The target is a DUF1492 domain-containing protein from Succinivibrionaceae.

Target sequence: MNAKEFLSRGINLERHVRNLTNEIEHYRSLVNNCSVTYSDMPKSTTENYKLEDCTQKIIDLQKELSDAMADLVDVKCAITRAIHKIGNYDYEDLLVKRYVFCETWEKIAEDMNYELRYIHKLHGKALRELKFFS

Starting nanobody, numbered sequentially along the chain: QLQLVESGGGLVQPGGSLRLSCEASGFDVGKYGMGWYRQAPGKQRELVAFIRGKYIILYADSVKGRFTISRDNAKNTVYLQMNSLRPEDTAIYYCATSTDMLLVLGGEPDYWGKGTPVTVSS

Backbone model:
């Protein structure tokens, strides 16, 4: 198993969690707009079905988000445990910023006060020290 | 009492297929990390495939594209579908897990099955 491959799944899972959160917020906004219509106006049967469909979609998405967040915690715990075994301050700092905090390469370079090219070189060295299954 | 029981091992020709099963009792396989490990004679035990939750599925490089891990929560069973088997896949295959809610990946499993032998030879 390649360490970079596992770390990439963590980043992809973080993105999926964000997408689910945004989708839930979208459907909540739709429900709220429907719910703030004038209460003295009669509601059609079609409107009731649409509201019920949105509400059920939110429930389904919340279940998926819960599952994804639990898996993300597991991945980040495994990554953090492996990082702390390295024993090199610069490698650990870079890997935490990239794979636990999900910072961009540009922000990492700024935060660590290194050139971007050097950050990529440091990343390659840090990955060689990272072990998940030993 | 926690138990893991593997089955489905046997003798198969190169290029053949086997499906291993790991039936669990005493805990819910859907809530824990589950792994298939193998140990060839004279070799260290190695992780072959791992499943945790809905989104975490990992394979050893030597088996990628040939083996598939899956889970059936209703039967409380984890499977390893092994295709395109090679003589180097000959080993005792073990199912393993940890009851710790934290991911077993990067840690040592607490519970092991008895193992099911797989032999790939002509």
């Amino acid at each position: 198993m390649n360490a970079k491959e596992f770390l990439s799944r963590g980043i992809n899972l973080e993105r999926h969690v964000r997408n689910l959160t945004n989708e839930i917020e979208h459907y909540r906004s739709l429900v709220n707009n429907c719910s703030v219509t004038y209460s003295d106006m009669p509601k059609s049967t079609t409107e009731n079905y649409k509201l019920e469909d949105c509400t059920q979609k939110i429930i389904d998405l919340q279940k998926e988000l819960s599952d994804a967040m639990a898996d993300l915690v597991d991945v980040k715990c495994a990554i953090t445990r492996a990082i702390h075994k390295i024993g090199n301050y610069d490698y650990e700092d870079l890997l935490v910023k990239r794979y636990v905090f999900c910072e961009t390469w540009e922000k990492i370079a700024e935060d660590m006060n290194y050139e971007l090219r050097y950050i990529h070189k440091l990343h390659g060295k840090a990955l060689r020290e990272l072990k998940f299954f030993s | 009492q926690l138990q893991l029981v593997e089955s489905g091992g046997g003798l198969v020709q190169p290029g053949g297929s086997l499906r291993l099963s790991c039936e669990a009792s005493g805990f819910d396989v859907g809530k824990y990390g589950m792994g298939w490990y193998r140990q060839a004679p004279g070799k260290q035990r190695e992780l072959v495939a791992f499943i945790r939750g809905k989104y975490i599925i990992l394979y050893a490089d030597s088996v990628k594209g040939r083996f598939t891990i899956s889970r059936d929560n209703a039967k409380n069973t984890v499977y390893l579908q092994m295709n395109s088997l090679r003589p180097e896949d000959t080993a005792i295959y073990y199912c393993a897990t940890s009851t710790d809610m934290l991911l077993v990946l990067g840690g040592e499993p607490d519970y092991w099955g008895k193992g099911t032998p797989v032999t790939v030879s002509s």

All structures and binding outcomes here are computed predictions rather than measurements.

Q: Would Arg52His likely compromise the binder's hold on the target?

A: Unlikely; the hold is predicted to tighten greatly. Arg52, in the binder's CDR2, forms a salt bridge with target Asp74. His52 instead hydrogen-bonds to that aspartate and packs against it, which suggests that a compact polar ring fits better than a long charged chain. The gain comes even though binder Tyr55 loses a hydrogen bond to target His16. This variant becomes the incumbent, the design on which further substitutions are made.

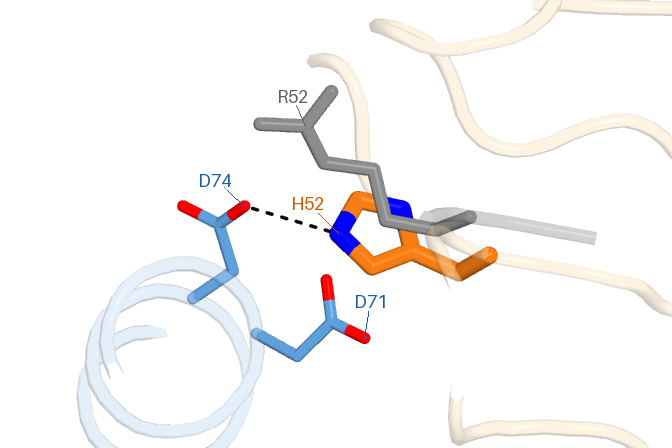
Arg52His, with the old side chain in gray, the new one in orange, and target Asp71 and Asp74 in blue. These views use one predicted model apiece and draw its polar contacts as dashes; only those that persist from model to model count as bonds in the text.

Q: If the His52Ala/Tyr55Leu/Leu58Gly variant were built, would it beat the incumbent at binding?

A: Probably not; it is expected to fall far short. All three CDR2 side chains shrink. In the incumbent, His52 engages target Asp74, Tyr55 lies against target Leu13, His16, Asp67, Ala68 and Asp71, and Leu58 covers target Met1, Glu5, Phe6 and Arg9. The variant cannot be placed reliably on the target, and this result alone cannot divide the blame.

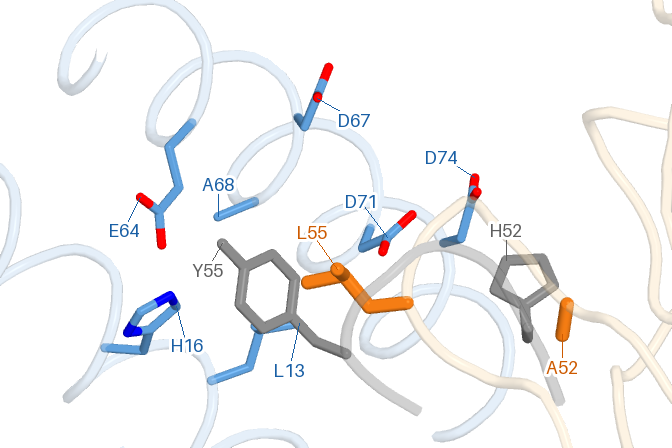
Tyr55Leu and His52Ala, with target residues including Leu13, His16, Asp71 and Asp74.

Q: Does His52Ala alone improve or worsen binding?

A: It worsens predicted binding sharply, and no dependable complex emerges. A methyl group can neither hydrogen-bond to target Asp74 nor fill the space of the histidine ring, which probably explains the loss.

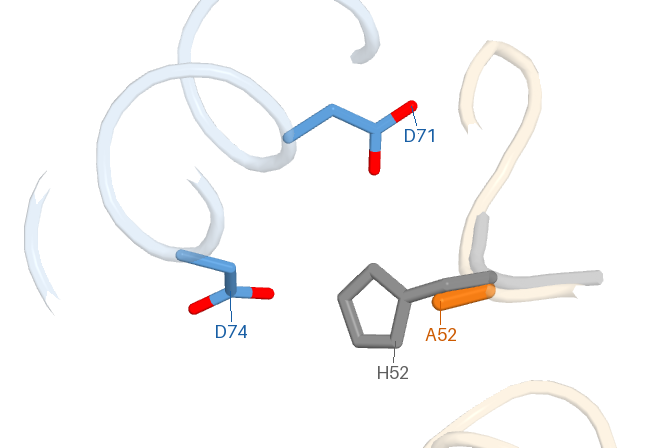
His52Ala beside target Asp71 and Asp74.

Q: Does Tyr55Gln sacrifice binding strength?

A: Yes, a great deal of predicted strength is lost. Besides its broad packing, binder Tyr55 hydrogen-bonds to target Glu64 and, through its backbone, to target Asp71. Glutamine can form hydrogen bonds too, yet the variant's position on the target becomes uncertain. The likely missing ingredient is the wide aromatic face.

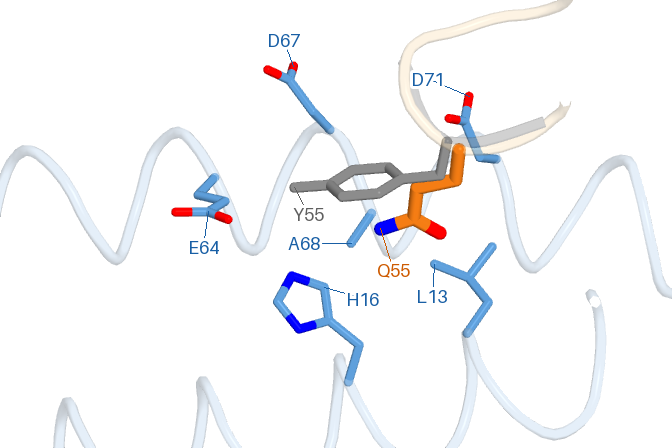
Tyr55Gln laid onto the incumbent's pose, with target residues including His16, Glu64 and Asp71.

Q: Does the Leu58Ile variant bind more tightly than the incumbent?

A: No, it is predicted to bind about as tightly. Isoleucine keeps contact with target Met1 and Phe6, and trades target Glu5 and Arg9 for Phe133. This largely hydrophobic patch seems to accept either branched aliphatic shape. The incumbent keeps Leu58.

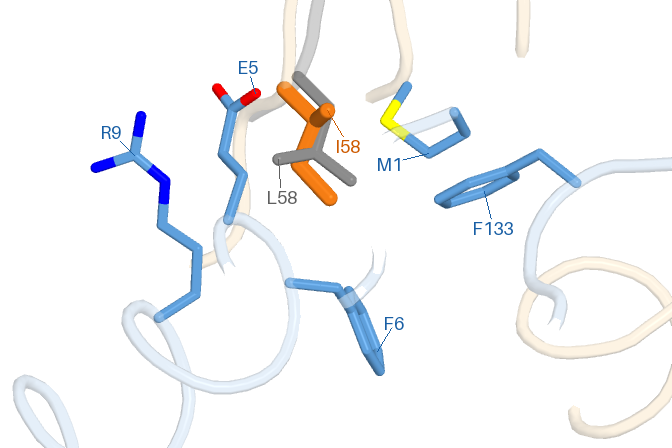
Leu58Ile among target Met1, Glu5, Phe6, Arg9 and Phe133.

Q: Could you tell me whether Phe50Ile improves affinity?

A: No, computed affinity drops. Neither side chain makes a consistent target contact from this CDR2 position, so direct contacts do not explain the result. Binder Leu58 does lose its packing against target Glu5, and the phenylalanine may help support the binding surface from within the nanobody.

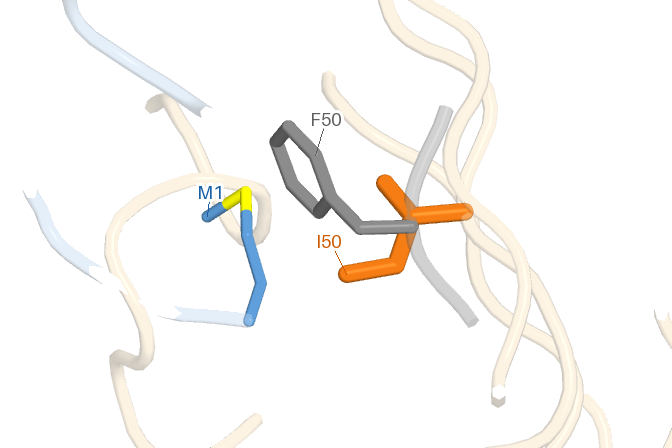
Phe50Ile, shown with target Met1.

Q: Would Tyr55Ile be likely to loosen the binder's hold?

A: Yes, the modelled hold weakens severely, and the binder finds no convincing placement. Isoleucine is hydrophobic, but it lacks the hydroxyl and the flat ring that tyrosine lays between target Leu13 and His16 on one side and Asp67, Ala68 and Asp71 on the other. Hydrophobicity alone appears insufficient here.

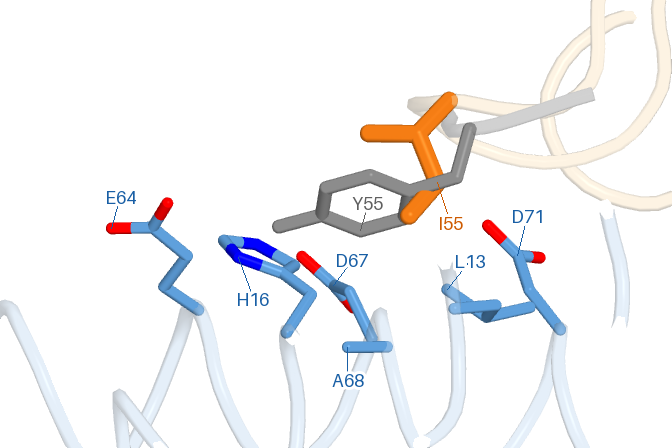
Tyr55Ile, with target residues including Leu13, His16, Asp67 and Ala68.

Q: Assuming His52Arg/Leu102His/Gly106Asn were built, would it bind better than the incumbent?

A: Probably not; the prediction puts it far behind. Arg52 returns to its salt bridge with target Asp74. In CDR3, Leu102 had packed against target Ala78, whereas His102 hydrogen-bonds to target Asp74 and leans on Arg81. Gly106 had shared a backbone hydrogen bond with target Phe132, whereas Asn106 rests on target Ala78 and bonds to its backbone. Undoing Arg52His could account for much of the drop, so the effects of the CDR3 substitutions remain unclear.

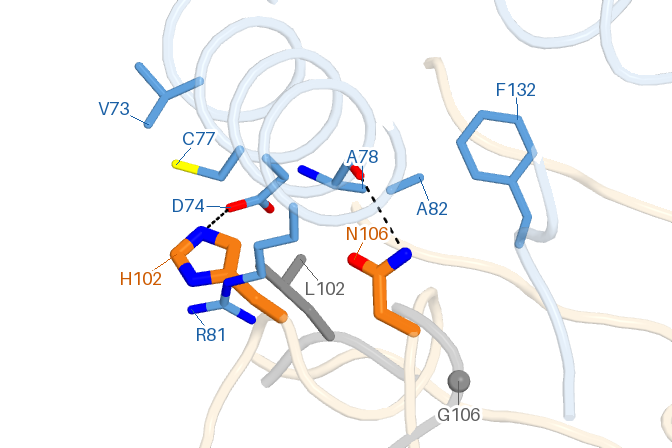
Leu102His and Gly106Asn, with the old binder laid onto the new pose and target residues including Asp74, Ala78, Arg81 and Phe132.

Q: Can you tell me whether Leu58Tyr improves or worsens binding?

A: It is predicted to worsen it. Tyr58 touches target Met1 and hydrogen-bonds to its backbone, but gives up leucine's contacts with target Glu5, Phe6 and Arg9. Binder Leu47 also loses target Met1, and binder Asp100 loses its salt bridge to target Arg81. The larger ring may fit poorly enough to disturb other parts of the interface.

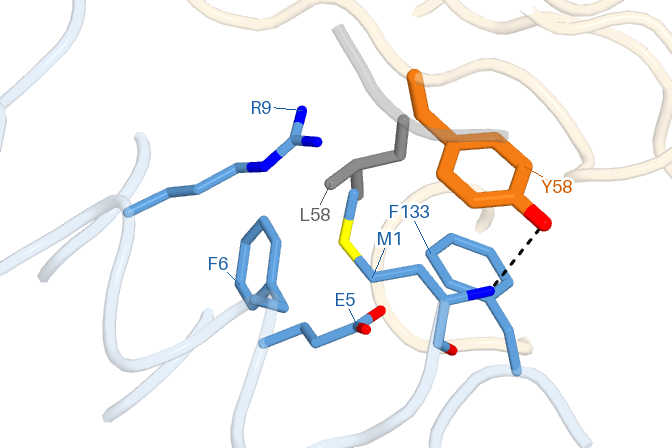
Leu58Tyr among target Met1, Glu5, Phe6, Arg9 and Phe133.

Q: Does Val104Met cost any binding strength?

A: No, predicted strength improves. Val104, in CDR3, only grazes target Phe132, and methionine has no consistent target contact, so its own contacts offer no explanation. Binder Leu102 gains packing against target Phe132, while binder Leu58 loses target Glu5. The benefit may be indirect, through the shape of the loop. Met104 joins His52 in the incumbent.

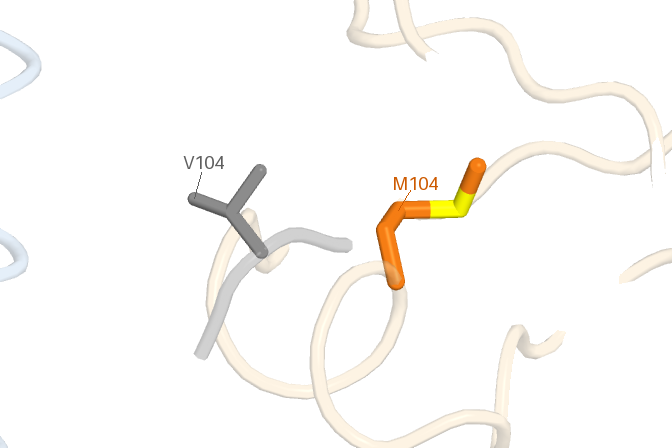
Val104Met, with the old binder laid onto the new pose and no target residue near enough to draw.

Q: Does the Asp100Trp variant hold the target more tightly than the incumbent does?

A: No, it is predicted to bind much less tightly. Asp100, in CDR3, forms a salt bridge with target Arg81. Tryptophan packs against that arginine but cannot pair with its charge, and binder Leu102 loses contact with target Ala82 and Phe132. Both the missing charge and the added bulk may contribute.

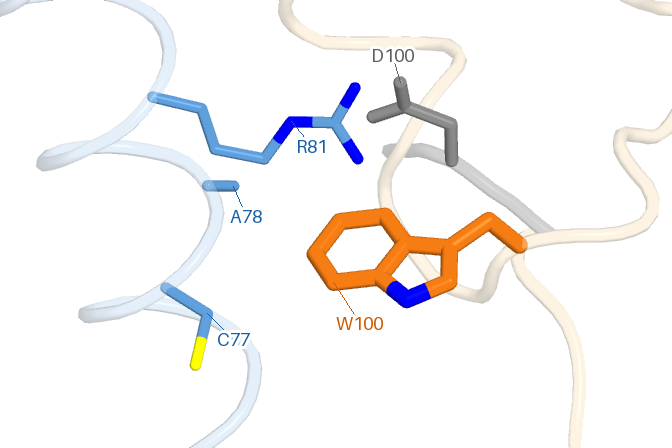
Asp100Trp, with the old binder laid onto the new pose beside target Cys77, Ala78 and Arg81.

Q: Could you say whether Lys54Thr/Tyr59Phe/Gly106Glu improves affinity?

A: Yes, modelled affinity improves. In CDR2, Thr54 gives up lysine's packing against target Asp67 but keeps the backbone hydrogen bond to target Asp71. Tyr59 only brushed target Met1 and Glu5, and Phe59 brushes just Met1. In CDR3, Gly106 has little contact with target Phe132 by this stage, while Glu106 forms a salt bridge with target Lys85. Elsewhere, binder Leu47 and Leu58 gain target Phe133 and binder Met101 gains target Val75, though binder Leu102 leaves target Ala78. The new charge pair is a plausible contributor, but no variant isolates it. All three substitutions are carried forward.

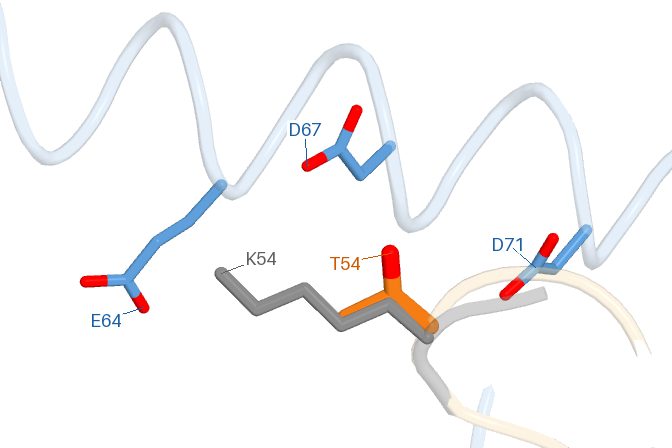
Lys54Thr beside target Glu64, Asp67 and Asp71.

Q: Would His52Tyr/Gly53Glu/Asp100Asn likely compromise the hold on the target?

A: Yes, the expected loss is large, with no trustworthy bound arrangement. Tyr52 replaces the histidine that engages target Asp74 with a bigger ring. Glu53 adds negative charge in CDR2 where glycine just reaches target Asp71. Asn100 removes the charge that pairs with target Arg81. Any of these could hurt, and their effects cannot be separated.

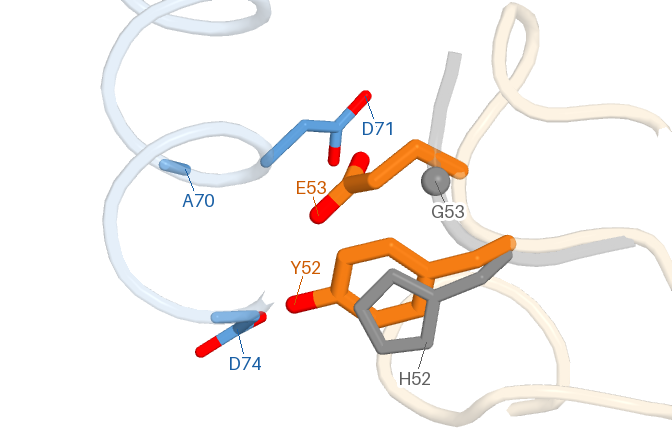
His52Tyr and Gly53Glu laid onto the incumbent's pose, with target Ala70, Asp71 and Asp74.

Q: If the Tyr55Asn variant were made, would it outdo the incumbent at binding?

A: Probably not; it is predicted to trail by a wide margin. In the incumbent, Tyr55 keeps its broad packing and now hydrogen-bonds to target His16. With asparagine, the binding geometry is unresolved. A short amide presumably cannot span the surface that the ring covers.

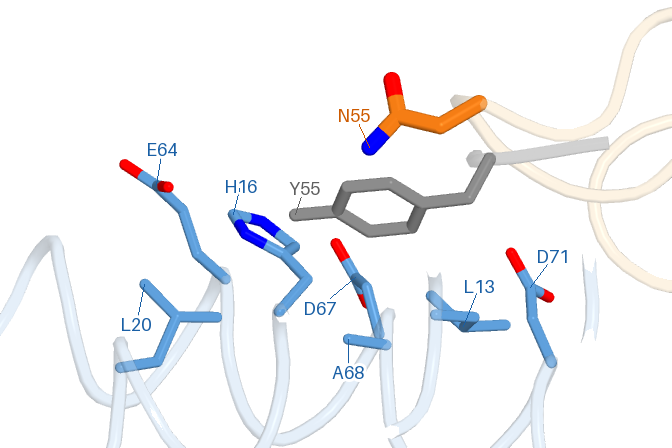
Tyr55Asn laid onto the incumbent's pose, with target residues including Leu13, His16, Asp67 and Asp71.

Q: Can you tell me whether Leu102Lys improves or worsens binding to the target?

A: It worsens predicted binding greatly. Binder Leu102 nestles against target Arg81, Ala82 and Phe132, while lysine keeps no stable contact. It probably suffers both from lost hydrophobic packing and from bringing positive charge near target Arg81 and Lys85. A new contact between binder Leu105 and target Ala78 does not compensate.

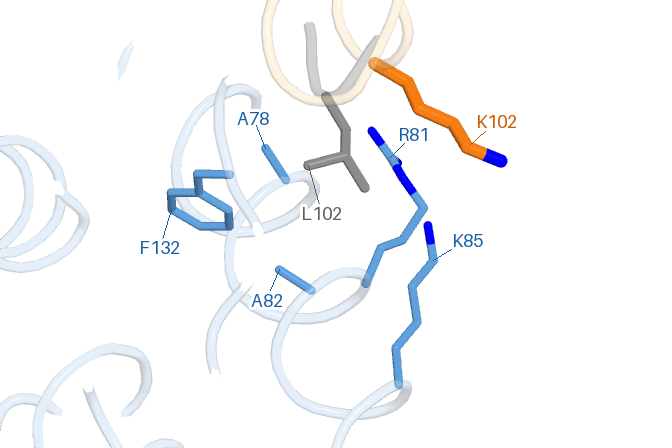
Leu102Lys among target Ala78, Arg81, Ala82, Lys85 and Phe132.

The best design overall carries Arg52His/Lys54Thr/Tyr59Phe/Val104Met/Gly106Glu. It is predicted to bind far better than the starting nanobody, with a confidently modelled interface.

Final sequence: QLQLVESGGGLVQPGGSLRLSCEASGFDVGKYGMGWYRQAPGKQRELVAFIHGTYIILFADSVKGRFTISRDNAKNTVYLQMNSLRPEDTAIYYCATSTDMLLMLEGEPDYWGKGTPVTVSS

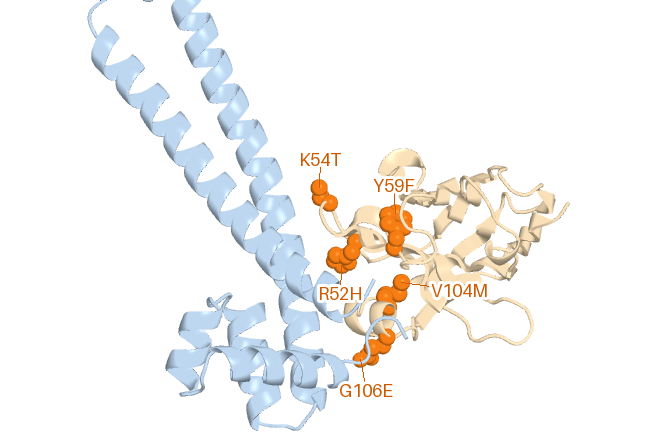
The whole final complex, with the target in pale blue, the binder in pale orange and side chains that differ from the start as orange spheres.

Against this mostly helical site, the predictions favor an interface shared between CDR2 and CDR3. In CDR2, they favor histidine at 52 against target Asp74, tyrosine at 55 across the surface around target His16 and Ala68, and leucine or isoleucine at 58 against target Met1, Phe6 and Phe133. Binder Phe50 and Met104 are preferred to the alternatives tried, despite making no consistent contact with the target.

In CDR3, they favor hydrophobic packing flanked by acidic side chains. Binder Leu102 meets target Ala82 and Phe132, while binder Met101 and Leu105, neither of which was varied, cover nonpolar surface including target Phe6. Binder Asp100 pairs with target Arg81, and binder Glu106 with target Lys85, although Glu106 was tested only in combination.

The changes to avoid in the binder, on these predictions, are alanine or arginine at 52, loss of the aromatic ring at 50 or 55, tyrosine at 58, a bulky neutral residue at 100 and positive charge at 102.